# Reading the interface between a minibinder and a flavin reductase

The target is an FMN-binding flavin reductase domain protein from Ketogulonicigenium vulgare: MNDMTNPPVDFRGAMRGLASGVSLVTTRGVDGAPHGMAATAVNSLSAAPPQLLICVNKSASMHGPLLASGLFAVSFLAREQADLVGLFSSPDQRHLRFAGAGWGQLVTGAPVQMEAIAALDCKIAQVIDAATHSLIIGAVIATRAAAQGAEPLVYFQGGAGGFTPLA

The starting design is an 80-residue minibinder: DDIIDAMIEELREVSGMSDDNLQQLAPLFRRKLEDAREAGNGNSAAAEAALYNLFFQLLFVLGGDAFDDDDFFSWFARRR

Modelled complex:
Amino acid sequence: MNDMTNPPVDFRGAMRGLASGVSLVTTRGVDGAPHGMAATAVNSLSAAPPQLLICVNKSASMHGPLLASGLFAVSFLAREQADLVGLFSSPDQRHLRFAGAGWGQLVTGAPVQMEAIAALDCKIAQVIDAATHSLIIGAVIATRAAAQGAEPLVYFQGGAGGFTPLA
Amino acid sequence: DDIIDAMIEELREVSGMSDDNLQQLAPLFRRKLEDAREAGNGNSAAAEAALYNLFFQLLFVLGGDAFDDDDFFSWFARRR
């Protein structure tokens, strides 16, 4: 029997090579309280009807409130908003997440970062149980875009940075 | 599609999803592929690339390496 395995696959290491835009996914609970998380796994699903997909860990504090309210927003962060990622990644700072300036809303009441590159305001159209996560399909009912010149916040190789277009 | 069937099987191996829940992914992957074909004016290579991007995001998330409140972004918070 050949028990010599190939060298271990370093999936985590390889995936750090995937550059991703950084977003905040936010909701407003039925009690009016805001919740949110930082995310890179936001994907368009359809242009007509306009739909997107997000993945929410069942352990995330926003998971229960999100499913109960059935509404959420996605804010694509600008380079200048990197400090929000730290804030939304620190459970001991949860009470500060929505205290600052720059928060507004579109239609559903879900919090939106008004200086983000773009934001999408959504109602849940479908939830798929993916064991550790819920896969949530959102019907996009409103959008917002920032003024021209905004540079995206990019997650790459375990760090955050900006985008420099090729000449 | 053979590609979509292979993607679903790979997700079964990493995710712990039930067969019933995995079956809900196939129409989503098909919708993603069809939407990308329309956006690319029938360019199949571009549409397949879009589908693979969705697939790899799901592999990353469901394989335990996803961003969330507590674990993944701790590296980012400590750096700056």

Binder helix 2 lies along target strands carrying L45, I128 and I137. Helix 3 reaches target F11, M15, C55 and H133, and a loop then leads into helix 4, which sits against target V85 and S89.

Each round edits the binder's running best and is compared with it. All structures and outcomes here are computed predictions, untested by experiment.

## Helix 2 and its companion helices

Round 1. How would you rate R31Q/L59K: helps, hurts or neutral?

Result: Neutral in the prediction, so the starting design stays. On helix 2, glutamine keeps arginine's hydrogen bond to target Q51 and adds one to S46, but leaves L45. On helix 3, lysine gives up leucine's contact with target F11. Either these contacts matter little or the changes offset each other.

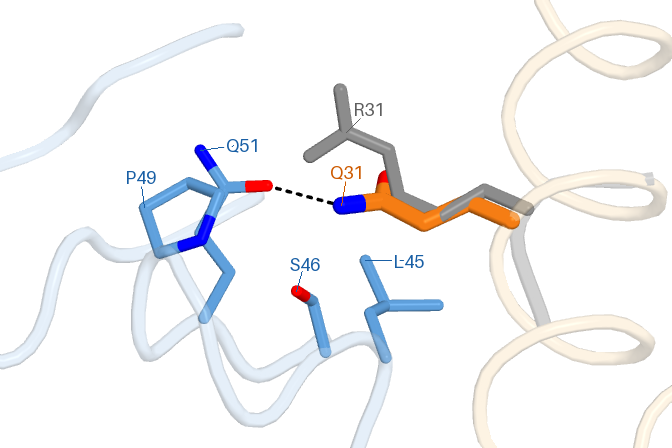
R31Q beside target L45, S46, P49 and Q51, with the old side chain gray, the new one orange and target residues blue. In every panel, a dashed line is a polar contact in that particular model; the text goes by what most predictions agree on, which may be fewer bonds.

Round 2. Is it true that N21S/A77S would leave binding unaffected?

Result: No, predicted binding rises, and this becomes the running best. The smaller serine at 21, on helix 2, keeps the hydrogen bond to the backbone of target D129 but no longer rests against that residue. Position 77, on helix 4, has no lasting target contact before or after. The binder shifts, bringing its W75 against target G159 and A160 while losing contacts with R12, N57 and I128. The new seating may explain the gain, but neither edit can claim it alone.

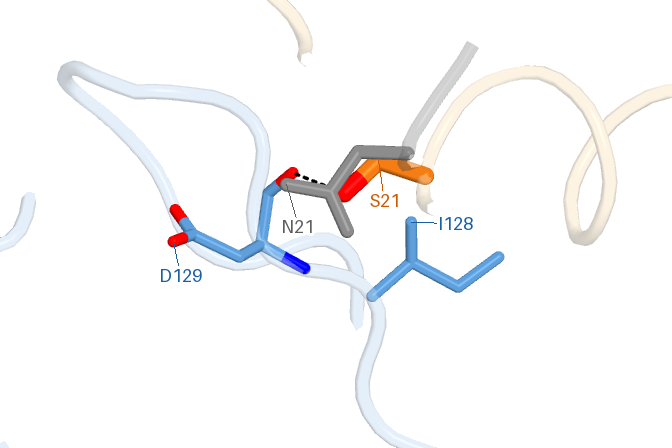
N21S beside target I128 and D129.

Round 3. Would dropping R31I/F60Y from the panel mean missing a better binder?

Result: Yes, it is predicted to bind better, and both edits join the running best. Isoleucine trades arginine's contacts with target S46, P49 and Q51 for packing against L45, a natural pairing of two hydrophobic side chains. On helix 3, tyrosine covers target F11 and M15 as phenylalanine does. The binder shifts again, and its D65 regains contact with target R12. Either edit, or both, could be responsible.

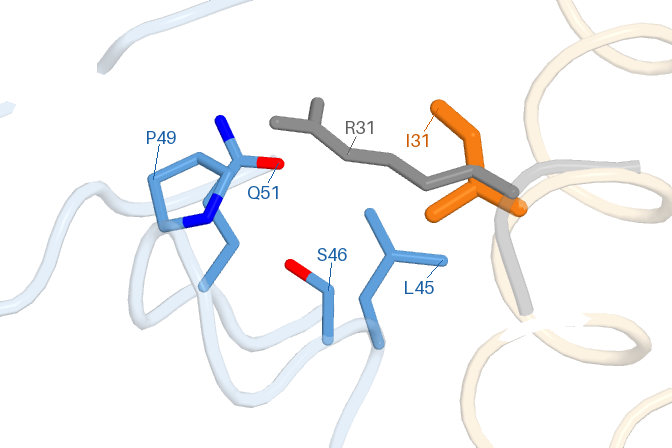
R31I beside target L45, S46, P49 and Q51.

## The acidic loop and flanking positions

Round 4. Does S15T/D70E help, hurt or make no difference?

Result: It makes little predicted difference, and neither edit is kept. Position 15, on helix 1, only grazes the target near A131 either way. At the start of helix 4, glutamate loses aspartate's salt bridges to target R94 and R97 despite having the same charge. Those bridges appear dispensable, perhaps because water competes well for such charges.

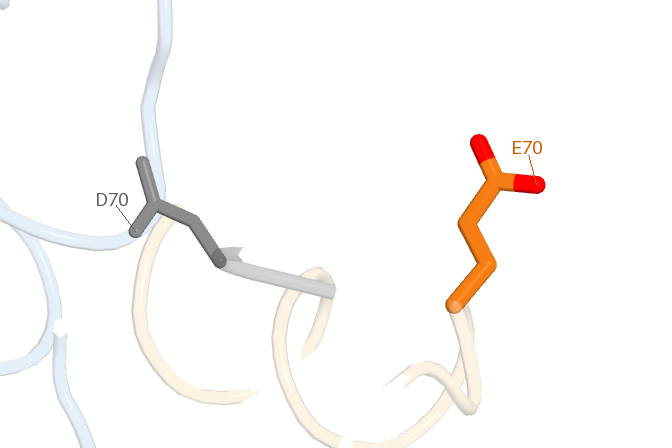
D70E, with the old binder laid onto the new pose and no target residue near enough to draw.

Round 5. Would binding stay the same with D68Q/D70E?

Result: Yes, essentially, in the model, so the running best stands. Loop position 68 moves from brushing target N57 and H133 to brushing T40, and the salt bridges from 70 vanish again. As the binder shifts, its F72 gains packing with target V22 and a hydrogen bond from its backbone to target Y155, which may compensate.

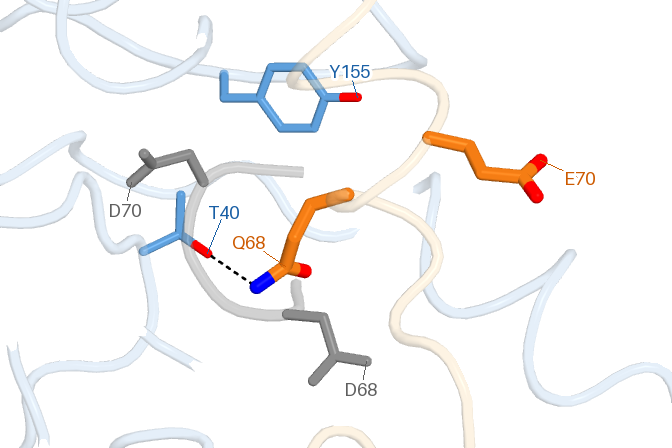
D68Q/D70E with target T40 and Y155, the old binder laid onto the new pose.

Round 6. Suppose you skip Q57R/V61I. Do you miss a better binder?

Result: No, it is expected to bind about the same and is set aside. On helix 3, arginine turns glutamine's glancing contacts into a hydrogen bond with target N43. Isoleucine keeps valine's hold on target C55 and H133 and also reaches A41. Added contacts need not improve a design.

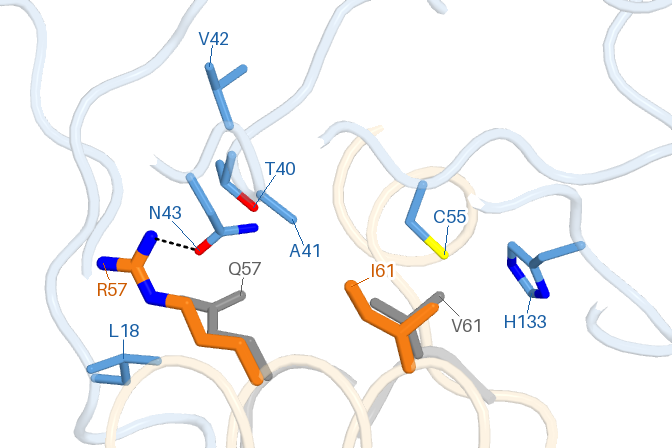
Q57R/V61I among target residues including A41, N43, C55 and H133.

Round 7. What is your rating for Q57R/D69A: helpful, harmful or neutral?

Result: Neutral, by prediction, and the running best is unchanged. Arginine now hydrogen-bonds to target N43 and the backbone of T40 and V42, while alanine in the loop loses aspartate's contact with target A60. Neither pairing with R57 brings a gain, possibly because its bonds only repay the cost of taking a charge out of water.

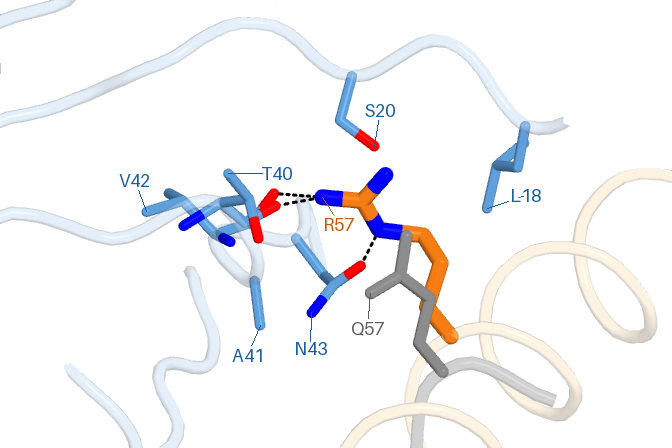
Q57R among target residues including T40, V42 and N43.

## The strand-facing helix and the aromatic side chains

Round 8. Is it true that S21N/F56L would leave binding untouched?

Result: No, predicted binding drops, so the pair is discarded. Asparagine keeps the backbone hydrogen bond to target D129 and leans on it again. On helix 3, leucine loses phenylalanine's faint touch on target M15. Packing also changes elsewhere, with binder F72 leaving target Y155. Reversing part of round 2 may be the cause, but F56L could contribute.

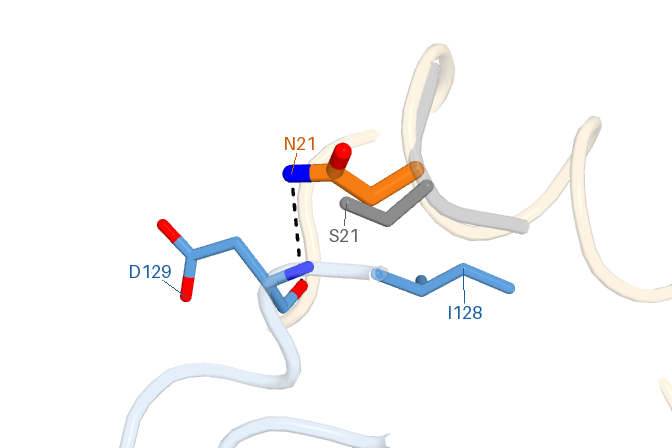
S21N beside target I128 and D129.

Round 9. Would leaving out L28P/I31N cost you a better binder?

Result: No, leave it out, as modelled binding declines sharply. Proline still touches target L45 and I137, as leucine does, so contacts alone reveal little there. However, proline lacks the backbone NH that a helix uses for hydrogen bonding and probably distorts helix 2. Polar asparagine at 31 also surrenders most of isoleucine's contact with target L45.

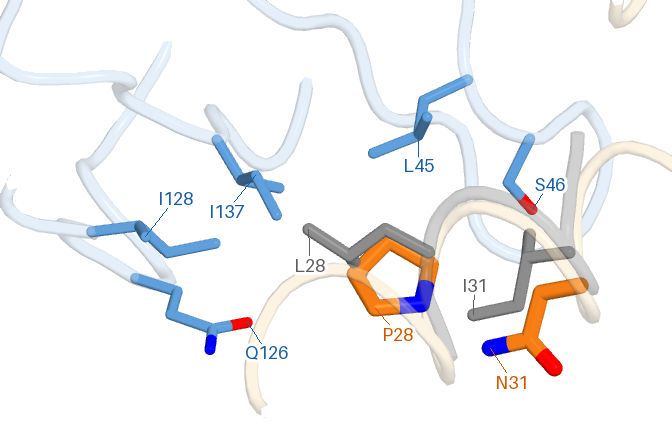
L28P/I31N beside target L45, S46, Q126, I128 and I137.

Round 10. Rate F56P/F73N: does it help, hurt or do neither?

Result: It hurts badly in the prediction and is not kept. Position 56 only skims the target, at M15 before and F11 after, but proline may disrupt helix 3. On helix 4, asparagine stays against target S89 and hydrogen-bonds to its backbone, yet loses phenylalanine's contact with V85. A polar bond may be a poor exchange for that hydrophobic packing.

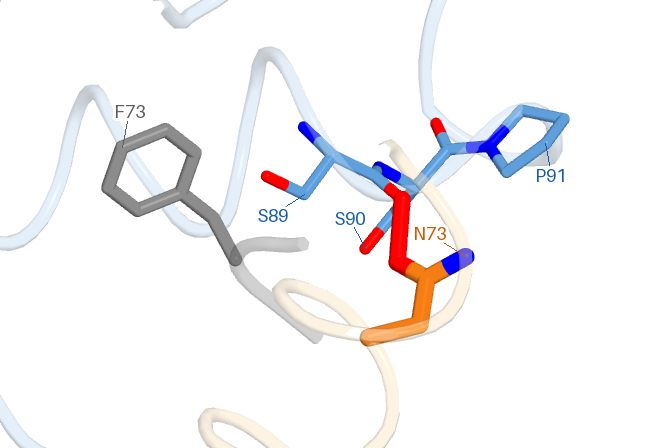
F73N beside target S89, S90 and P91, the old binder laid onto the new pose.

Round 11. Is binding indifferent to S21D/F76S?

Result: No, it is predicted to fall, and the running best stays. Aspartate loses serine's backbone hydrogen bond and puts a negative charge against target D129, itself negative. On helix 4, serine gives up phenylalanine's contacts with target V85 and Y155. Repulsion and lost packing are both plausible causes.

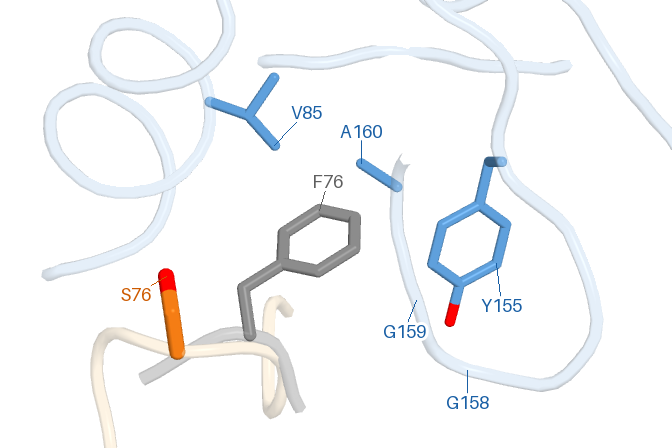
F76S beside target V85, Y155, G158, G159 and A160.

Round 12. If K32E/V61Q comes off the panel, is a better binder lost?

Result: No, drop it, since computed binding is far weaker. On helix 2, lysine hydrogen-bonds to the side chain and backbone of target S44 and lies against L45. Glutamate, shorter and unable to donate those bonds, hardly reaches either, and binder I31 loses target L45 too. Glutamine at 61 keeps target C55 but swaps H133 for A41, bringing a polar group where a hydrophobic one may fit better.

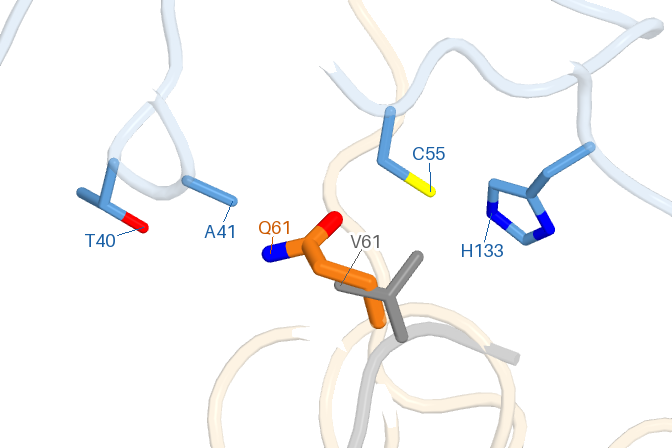
V61Q beside target T40, A41, C55 and H133.

Round 13. Is S21N/Y60G helpful, harmful or neutral?

Result: Harmful to predicted binding, so it is not carried forward. Asparagine meets target D129 as in round 8. Glycine removes the ring covering target F11 and M15 and may also loosen helix 3. Since S21N appears in both setbacks, the missing ring cannot take all the blame with certainty.

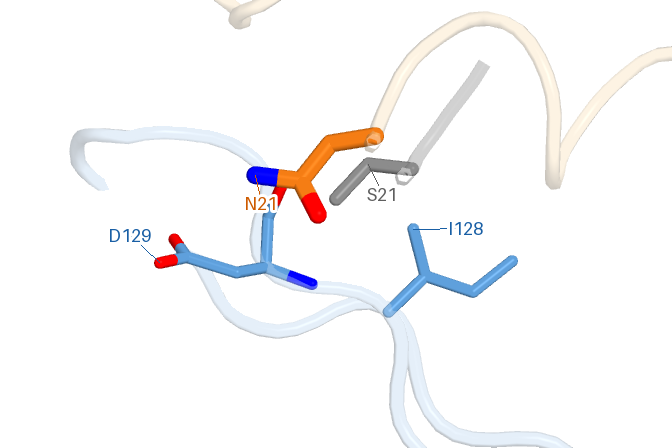
S21N with target I128 and D129.

Round 14. Is it true that I31F/Y60I would leave binding as it is?

Result: No, binding is expected to drop, and the running best holds. Phenylalanine at 31 meets target S46 instead of L45, and neighboring binder K32 loses a hydrogen bond to target S44. Isoleucine at 60 keeps target M15 but loses F11. Both replacements are hydrophobic, which suggests that shape matters too.

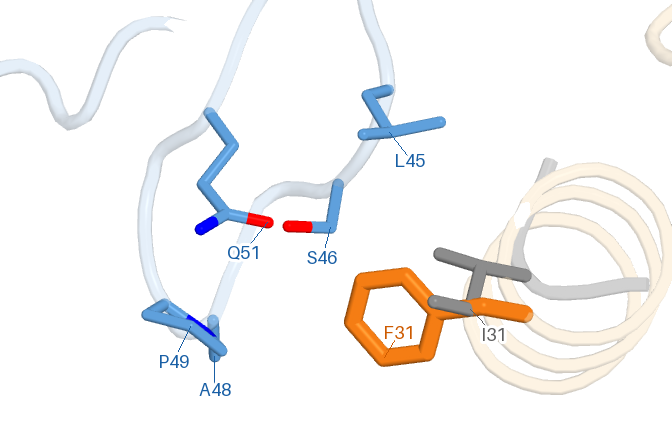
I31F beside target L45, S46, A48, P49 and Q51.

Round 15. Would passing over Q24Y/F73V mean missing a better binder?

Result: No, pass it over, because predicted binding falls steeply. On helix 2, tyrosine stays against target I128 but loses glutamine's hydrogen bond to Q126. Valine at 73 retains target S89 without reaching V85. Both replacements of F73 accompany large declines, pointing to a need for its ring, though neither is tried alone.

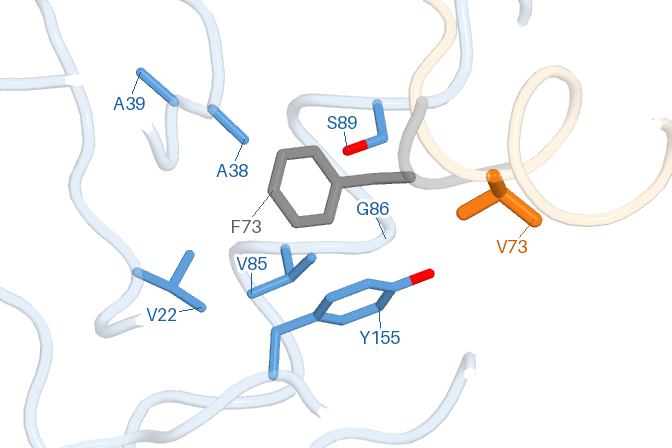
F73V among target residues including V22, V85, S89 and Y155.

## The whole interface

The best design overall comes from round 3 and carries N21S/R31I/F60Y/A77S: DDIIDAMIEELREVSGMSDDSLQQLAPLFRIKLEDAREAGNGNSAAAEAALYNLFFQLLYVLGGDAFDDDDFFSWFSRRR

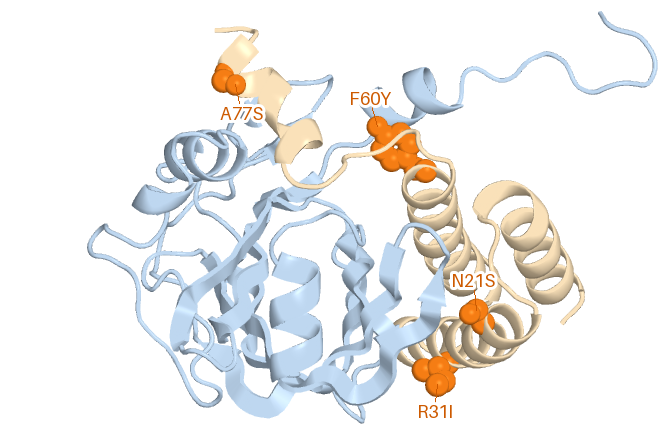
The final complex, with the target pale blue, the binder pale orange and side chains that differ from the start as orange spheres.

What does this target want? Because edits come in pairs, each position's preference is an inference. Along binder helix 2, the predictions favor aliphatic L28 and I31 against target L45, flanked by hydrogen bonds: S21 to the backbone of target D129, Q24 to target Q126, and K32 to target S44.

On helix 3, they favor an aromatic ring at 60 spanning target F11 and M15, and valine or isoleucine at 61 against target C55 and H133. On helix 4, they favor phenylalanines at 73 and 76 covering target V85, S89 and Y155. Binder positions 15, 57, 59 and 68 to 70 appear more forgiving.

The predictions argue against prolines within the helices, negative charges at 21 or 32, and smaller side chains in place of the aromatic rings. They favor keeping well-fitted hydrophobic packing and its flanking hydrogen bonds over simply adding contacts.